Client: My target is a histidine phosphatase family protein from Oscillospiraceae: MREFRQSSRMPDMELLLIRHAPTPGNLEKRYIGRTDEPIMQPLPVPIPSYPQVERVYISPMLRCRQTAQLLFGGCKPLILEDLRECDFGAFEGKKYAQLCGDSRYRAWIAGELDAPPGGESAAAFRSRCCAAFGHAVRLCIRDKIARAAFVAHGGTLMAILERYANAREAQSFYAWQAAPLCGWAAKTTPDAWIREQALFDIQSIGG

My starting design is a 78-residue minibinder: MLTVKELLDKIEKGLKEDDMEETMDTFEELIYNHGADIPEKYYDRLERLLDIFIHKTDDSDKRVRTIIRKLFGYIGLS

Predicted structure:
Amino acid sequence: MREFRQSSRMPDMELLLIRHAPTPGNLEKRYIGRTDEPIMQPLPVPIPSYPQVERVYISPMLRCRQTAQLLFGGCKPLILEDLRECDFGAFEGKKYAQLCGDSRYRAWIAGELDAPPGGESAAAFRSRCCAAFGHAVRLCIRDKIARAAFVAHGGTLMAILERYANAREAQSFYAWQAAPLCGWAAKTTPDAWIREQALFDIQSIGG
Amino acid sequence: MLTVKELLDKIEKGLKEDDMEETMDTFEELIYNHGADIPEKYYDRLERLLDIFIHKTDDSDKRVRTIIRKLFGYIGLS
Repeated sequence: MREFRQSSRMPDMELLLIRHAPTPGNLEKRYIGRTDEPIMQPLPVPIPSYPQVERVYISPMLRCRQTAQLLFGGCKPLILEDLRECDFGAFEGKKYAQLCGDSRYRAWIAGELDAPPGGESAAAFRSRCCAAFGHAVRLCIRDKIARAAFVAHGGTLMAILERYANAREAQSFYAWQAAPLCGWAAKTTPDAWIREQALFDIQSIGG
Repeated sequence: MLTVKELLDKIEKGLKEDDMEETMDTFEELIYNHGADIPEKYYDRLERLLDIFIHKTDDSDKRVRTIIRKLFGYIGLS
């Protein structure tokens, strides 16, 4: 009973994919994955204004909860556990200067190790992020949501956009990087998502 | 040995001239010689040049990806 055909135009669904606000560890250039830091107070960057949304999905991390409160405080967030940042294992909380002499870190950077010791592989990270996003998009389609936001992490956004950007707008993984509080606005429709799992009209936002 | 500023000047020139081999060589020299000691005053410029490099290359190439990951690791993409 959910699906109705439109004869002229199907409304686009807009998805805002936003990286959380900066934390102290981010400013110190530390690996912050499972480490559960609050955002900076005061924030060292301006706070963008975003349109109102009908739904907000967040990573479970404190920094994402605080960012969602900051940007979308009128909307109770929905937690998607699998949007959390990559677990950097033994490298959590450390800077490059502390790690550059570590042979395991050098091997991981070179692609010779799949994961940080005690951490998560890039493949597992990307797979769970994409599955969580796809699940949320299907729920938004079911519920006829016109605009939803996702507040998550730099790696999470890159994984999602690399996977789901339509072929015409496709870019390599690192091309989807975003500054804190910034990100991407993308569109889809029920037809585009069900048939192709495609995002289109992708534009940088917040900067 | 070239300074950080001189290396960034070379990177910028390589990017403008679409000389990706020279650009990669110069990024690698910057990382090898100055890595942990790159002054913060160059981070904004380095970020801008890295962004141009990312969009002119394909990170499925291992050399390209390694350069990006090393620089991403210590400039933090904040």

How does it sit on the target?

Consultant: All structures and binding changes here are computed predictions, unconfirmed by measurement. The binder's Ile54 in helix 3, Asp59 in the following loop, and Ile68, Arg69 and Phe72 in helix 4 gather around target Tyr174. Helix 4 also meets target Tyr96 and Ile109, while binder Asp51 and His55 hydrogen-bond to target Gln177 and Gln171, respectively.

Client: Binder Lys70, in helix 4, rests against target Ile109. True or false: K70Y binds less tightly than the start.

Consultant: False; it is predicted to bind far more tightly, and the swap is kept. Tyr70 retains that contact, reaches target Tyr96 and hydrogen-bonds to target Arg106. Its ring probably covers this nonpolar patch better than a flexible, charged lysine.

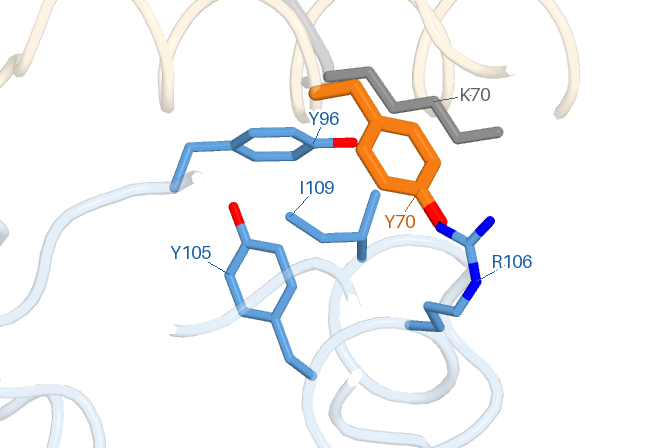
K70Y, with the old side chain gray, the new one orange, and target Tyr96, Tyr105, Arg106 and Ile109 blue. These views use one predicted model apiece and draw its polar contacts as dashes; the text follows the consensus of the predictions, so the two can differ.

Client: Binder Tyr43, in helix 3, lies against target Lys29. Tell me whether Y43E affects binding.

Consultant: It doesn't appear to in the predictions, so Tyr43 stays. Glutamate forms a salt bridge with that lysine, but the cost of shedding water and losing the ring's contact may cancel the benefit.

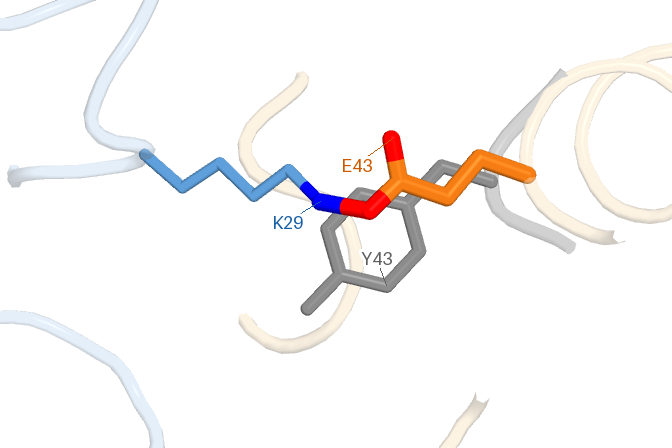
Y43E beside target Lys29.

Client: The binder's terminal Ser78 touches target Ile32 and hydrogen-bonds to Asn26, while its backbone bonds to target Arg19 and Gly154. After S78F, does binding go down?

Consultant: No, predicted binding goes up, making K70Y plus S78F the best design so far. Phe78 keeps only the Arg19 bond, but settles against target Arg30 and Tyr31. Burying a broad ring apparently outweighs the lost polar contacts.

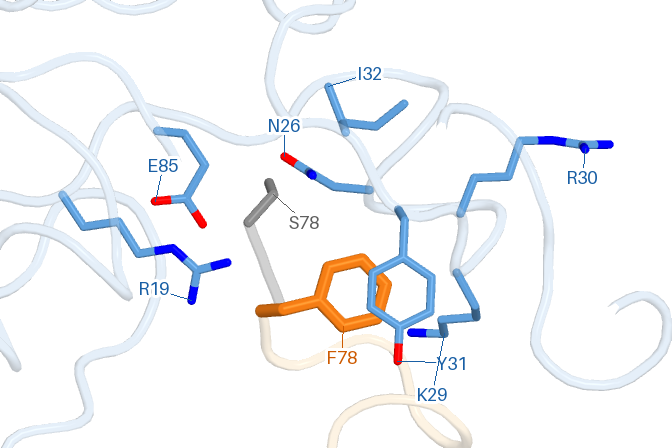
S78F among target Arg19, Asn26, Arg30, Tyr31 and Ile32.

Client: Binder Arg69, in helix 4, hydrogen-bonds to target Tyr174 and the backbone of target Trp108 and Ile109. Should I prioritize R69K?

Consultant: No, predicted binding falls sharply. Lysine still touches Trp108 and Ile109, but keeps only the Trp108 hydrogen bond and loses Tyr174. Charge alone seems insufficient: arginine's longer, forked side chain can link several partners at once.

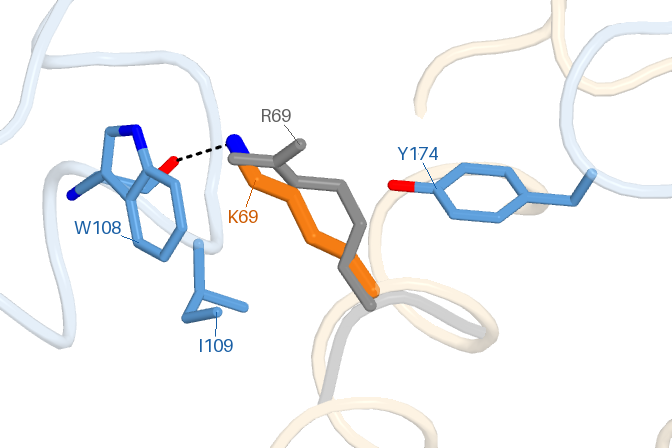
R69K with target Trp108, Ile109 and Tyr174.

Client: The binder's loop residue Asp59 hydrogen-bonds to target Ser172 and the backbone of target Phe173 and Tyr174, but sits near the target's similarly charged Glu162. True or false: D59K binds less tightly than the best design so far.

Consultant: True, predicted binding is far weaker. This candidate cannot be placed reliably on the target, so its contacts are unknown. Lysine cannot accept hydrogen bonds as aspartate does, which likely matters more than relieving repulsion.

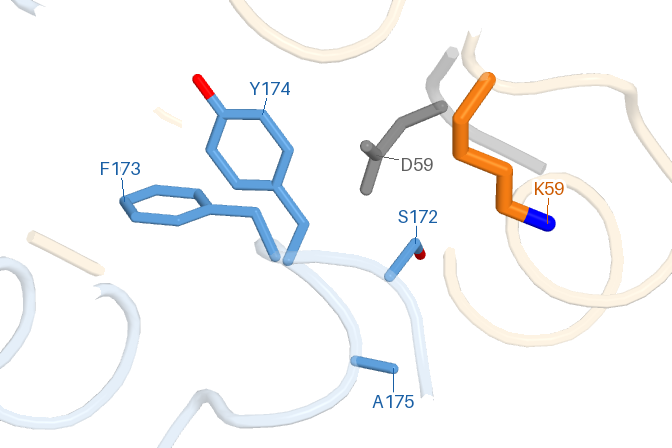
D59K with target Ser172, Phe173, Tyr174 and Ala175.

Client: Binder Ile68, in helix 4, presses on target Tyr174. Tell me whether I68V affects binding.

Consultant: It seems to: modelled binding weakens greatly. Valine still touches the ring, but binder Asp59 loses its bonds to target Ser172 and Tyr174, among other shifts. Removing a single carbon may loosen the fit enough to unsettle the neighbouring loop.

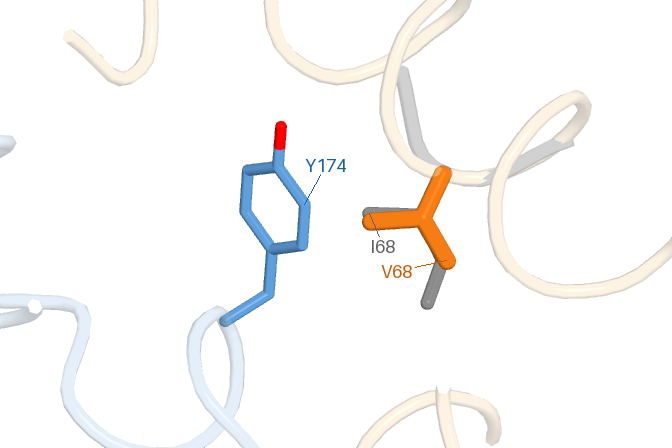
I68V against target Tyr174.

Client: Back to binder Asp59 and its bonds to target Ser172 through Tyr174. Does binding drop after D59R?

Consultant: Yes, it is predicted to drop steeply, and no trustworthy bound arrangement emerges. Arginine could in principle pair with target Glu162, but it is a bulky hydrogen-bond donor where a compact acceptor seems needed.

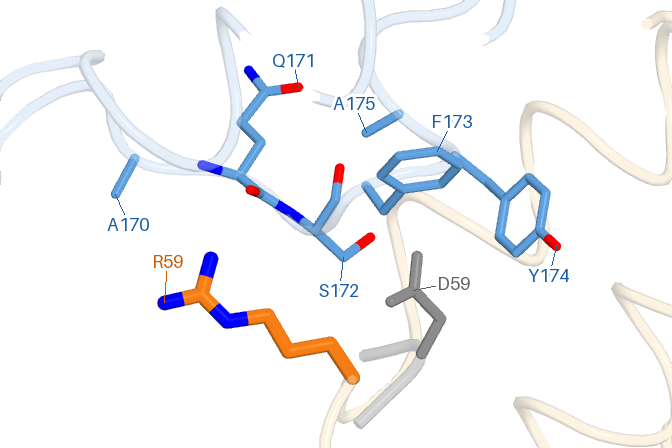
D59R beside the target stretch from Ala170 to Ala175.

Client: Should I prioritize D59T, which puts a small, neutral side chain against that same target stretch?

Consultant: No, expected binding falls, though less than with the positive residues. Threonine keeps the bond to target Ser172 but loses those to the backbone of Phe173 and Tyr174. Together, these swaps suggest that aspartate's value lies in gripping the backbone NH groups.

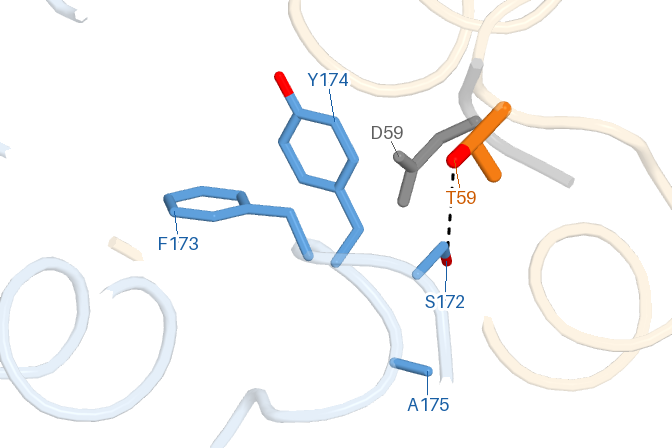
D59T with target Ser172, Phe173, Tyr174 and Ala175.

Client: Binder Thr57, in the same loop, only grazes target Ser172. True or false: T57H binds less tightly than the best design so far.

Consultant: True, it is predicted to bind less tightly. Histidine makes equally little contact, and elsewhere binder Ala36 parts from target Ala97. The contacts don't clearly explain the decline.

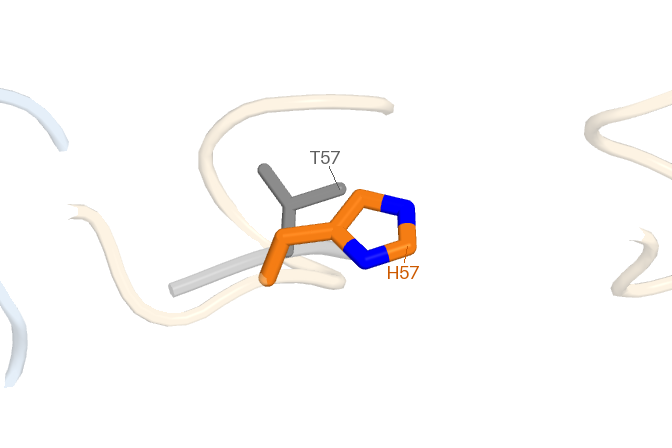
T57H, with no target residue near enough to draw.

Client: Binder Arg69 links target Trp108 and Ile109 with Tyr174. Tell me whether R69Y affects binding.

Consultant: It seems to: computed binding is much weaker, with no dependable placement on the target. Like lysine, tyrosine probably cannot reproduce arginine's spread of hydrogen bonds.

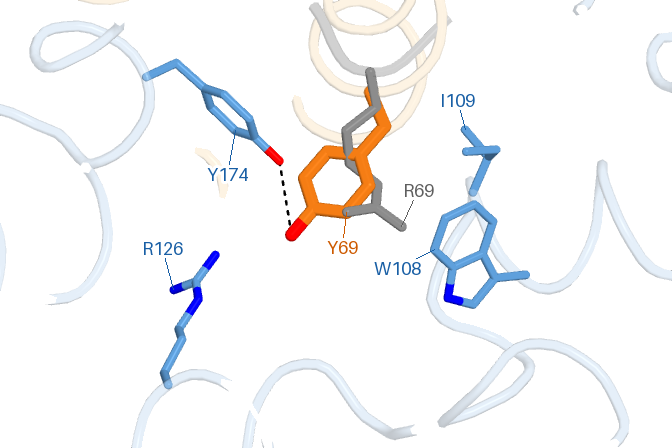
R69Y with target Trp108, Ile109, Arg126 and Tyr174.

Client: Gly76, in the binder's tail loop, just brushes target Lys29. After G76Y, does binding go down?

Consultant: Yes, predicted binding goes down a long way. The complex is too uncertain for contacts to explain why. The tail may need glycine's backbone freedom, or simply lack room for a ring.

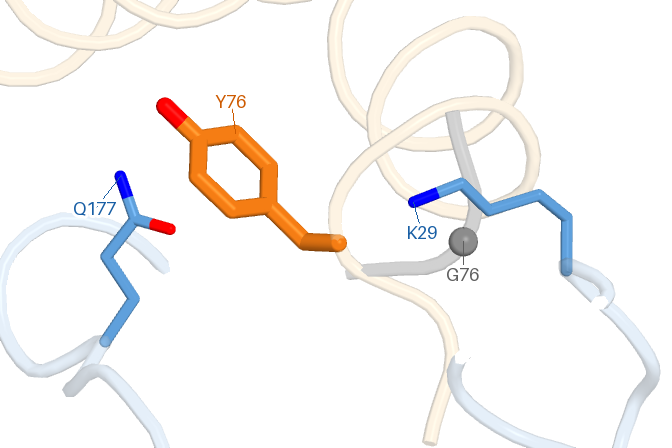
G76Y laid onto the earlier design's pose, with target Lys29 and Gln177.

Client: Binder Phe72, in helix 4, contacts target Met158, Tyr174 and Gln177. Should I prioritize F72L?

Consultant: There's no particular reason to; predicted binding is about unchanged, so Phe72 stays. Leucine loses Met158 but keeps the other partners, suggesting that a sizeable nonpolar side chain serves without being aromatic.

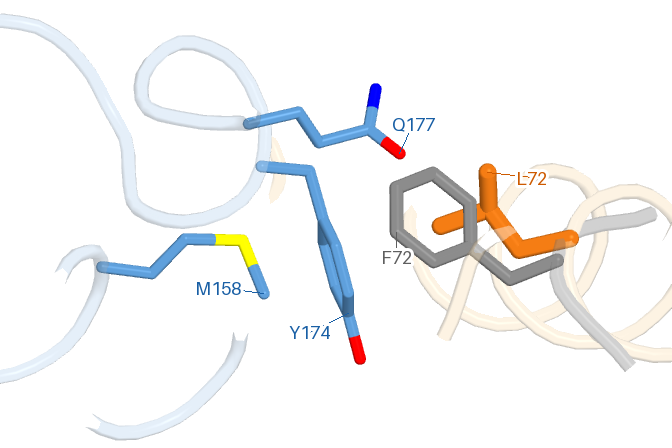
F72L with target Met158, Tyr174 and Gln177.

Client: Binder Tyr74, also in helix 4, leans on target Tyr96. True or false: Y74I binds less tightly than the best design so far.

Consultant: False; it is predicted to bind more tightly, so Y74I joins K70Y and S78F. Isoleucine still meets Tyr96, and binder Lys62 gains a salt bridge with target Glu112. The smaller side chain may let the helix seat better, though the local contact alone doesn't explain the gain.

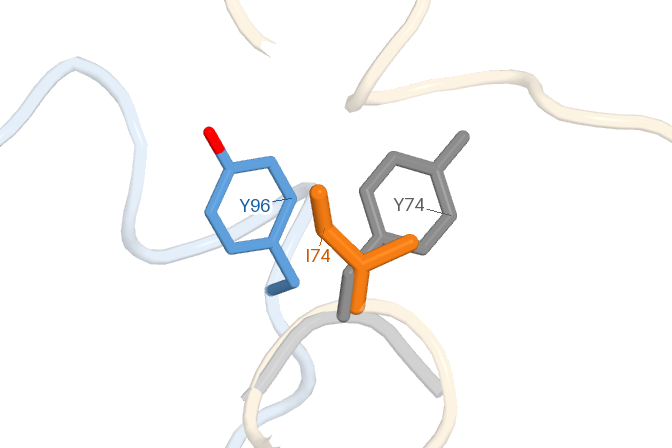
Y74I against target Tyr96.

Client: Binder Phe78 lies against target Arg30 and Tyr31, with its backbone bonded to target Arg19. Tell me whether F78I affects binding.

Consultant: It doesn't appear to; computed binding is similar, and Phe78 stays. Isoleucine loses Arg30 but retains Tyr31 and the backbone bond. Nonpolar bulk against Tyr31 may be what both offer over serine.

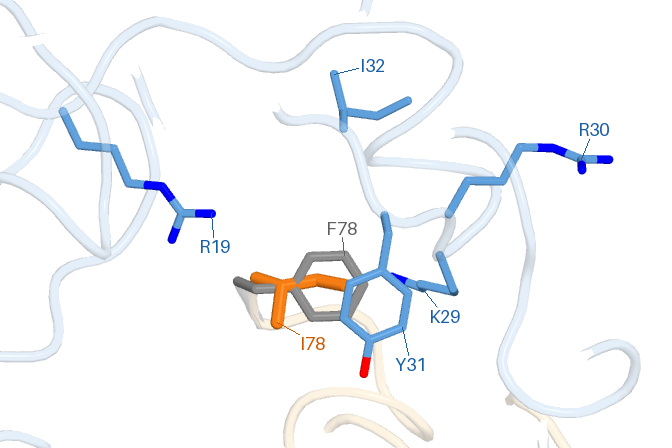
F78I with target Arg19, Arg30 and Tyr31.

Client: Binder Tyr43 still rests on target Lys29. Does binding go down after Y43Q?

Consultant: No, it is predicted to stay level, so the swap isn't kept. Glutamine hydrogen-bonds to Lys29, and binder Glu40 gains a salt bridge to it. As with glutamate, polar contacts seem an even trade for the ring.

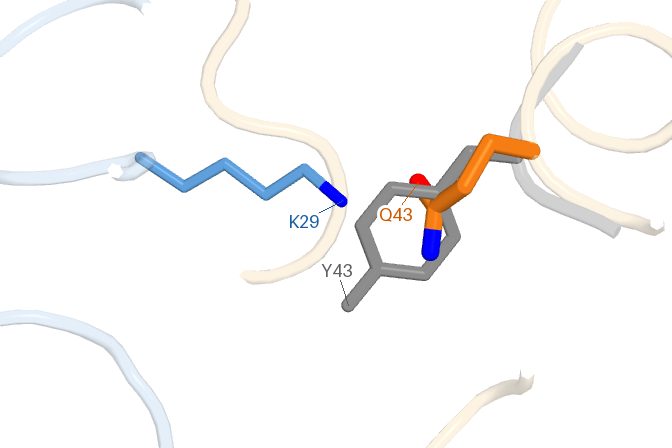
Y43Q beside target Lys29.

Client: Binder Lys62, in helix 4, has that salt bridge with target Glu112. Should I prioritize K62H?

Consultant: Not particularly; expected binding is about the same, and Lys62 stays. Histidine instead hydrogen-bonds to the backbone of target Ala110. Either that compensates, or the salt bridge contributes little.

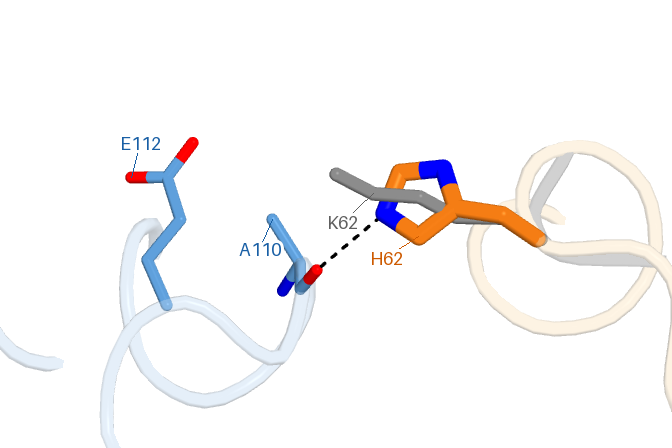
K62H with target Ala110 and Glu112.

Client: Which candidate is best overall?

Consultant: The one carrying K70Y, S78F and Y74I, which has a confidently modelled interface and is predicted to bind far better than the start: MLTVKELLDKIEKGLKEDDMEETMDTFEELIYNHGADIPEKYYDRLERLLDIFIHKTDDSDKRVRTIIRYLFGIIGLF

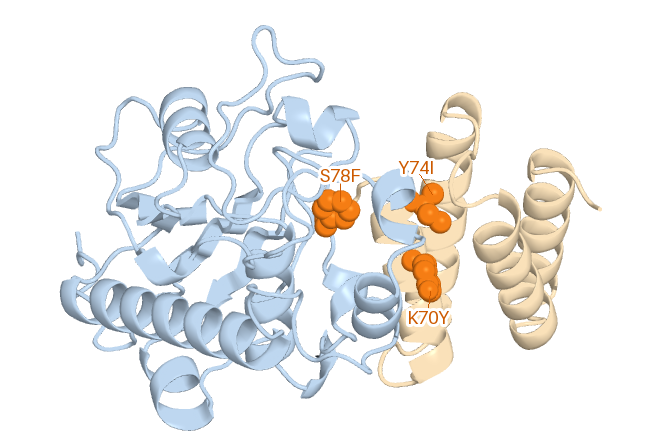
The whole final complex, with the target pale blue, the binder pale orange and the side chains changed by K70Y, Y74I and S78F as orange spheres.

Client: So what does this target want from a binder?

Consultant: The predictions favor a close fit around target Tyr174, carried by binder Asp59 accepting backbone hydrogen bonds, Ile68 supplying nonpolar bulk, and Arg69 bridging to the backbone of target Trp108 and Ile109. Beyond that core, they favor tyrosine at binder position 70 against target Tyr96 and Ile109, isoleucine at 74, and phenylalanine or isoleucine at 78 against target Tyr31. Binder position 72 accepts leucine, while 43 and 62 tolerate the polar alternatives tried without gaining from them.

On the binder, the predictions argue against shortening Ile68, replacing Arg69 even with lysine, or putting rings at Thr57 and Gly76. They also argue against making Asp59 positive just because a target glutamate is nearby, since its hydrogen bonds appear to be worth more than any repulsion costs.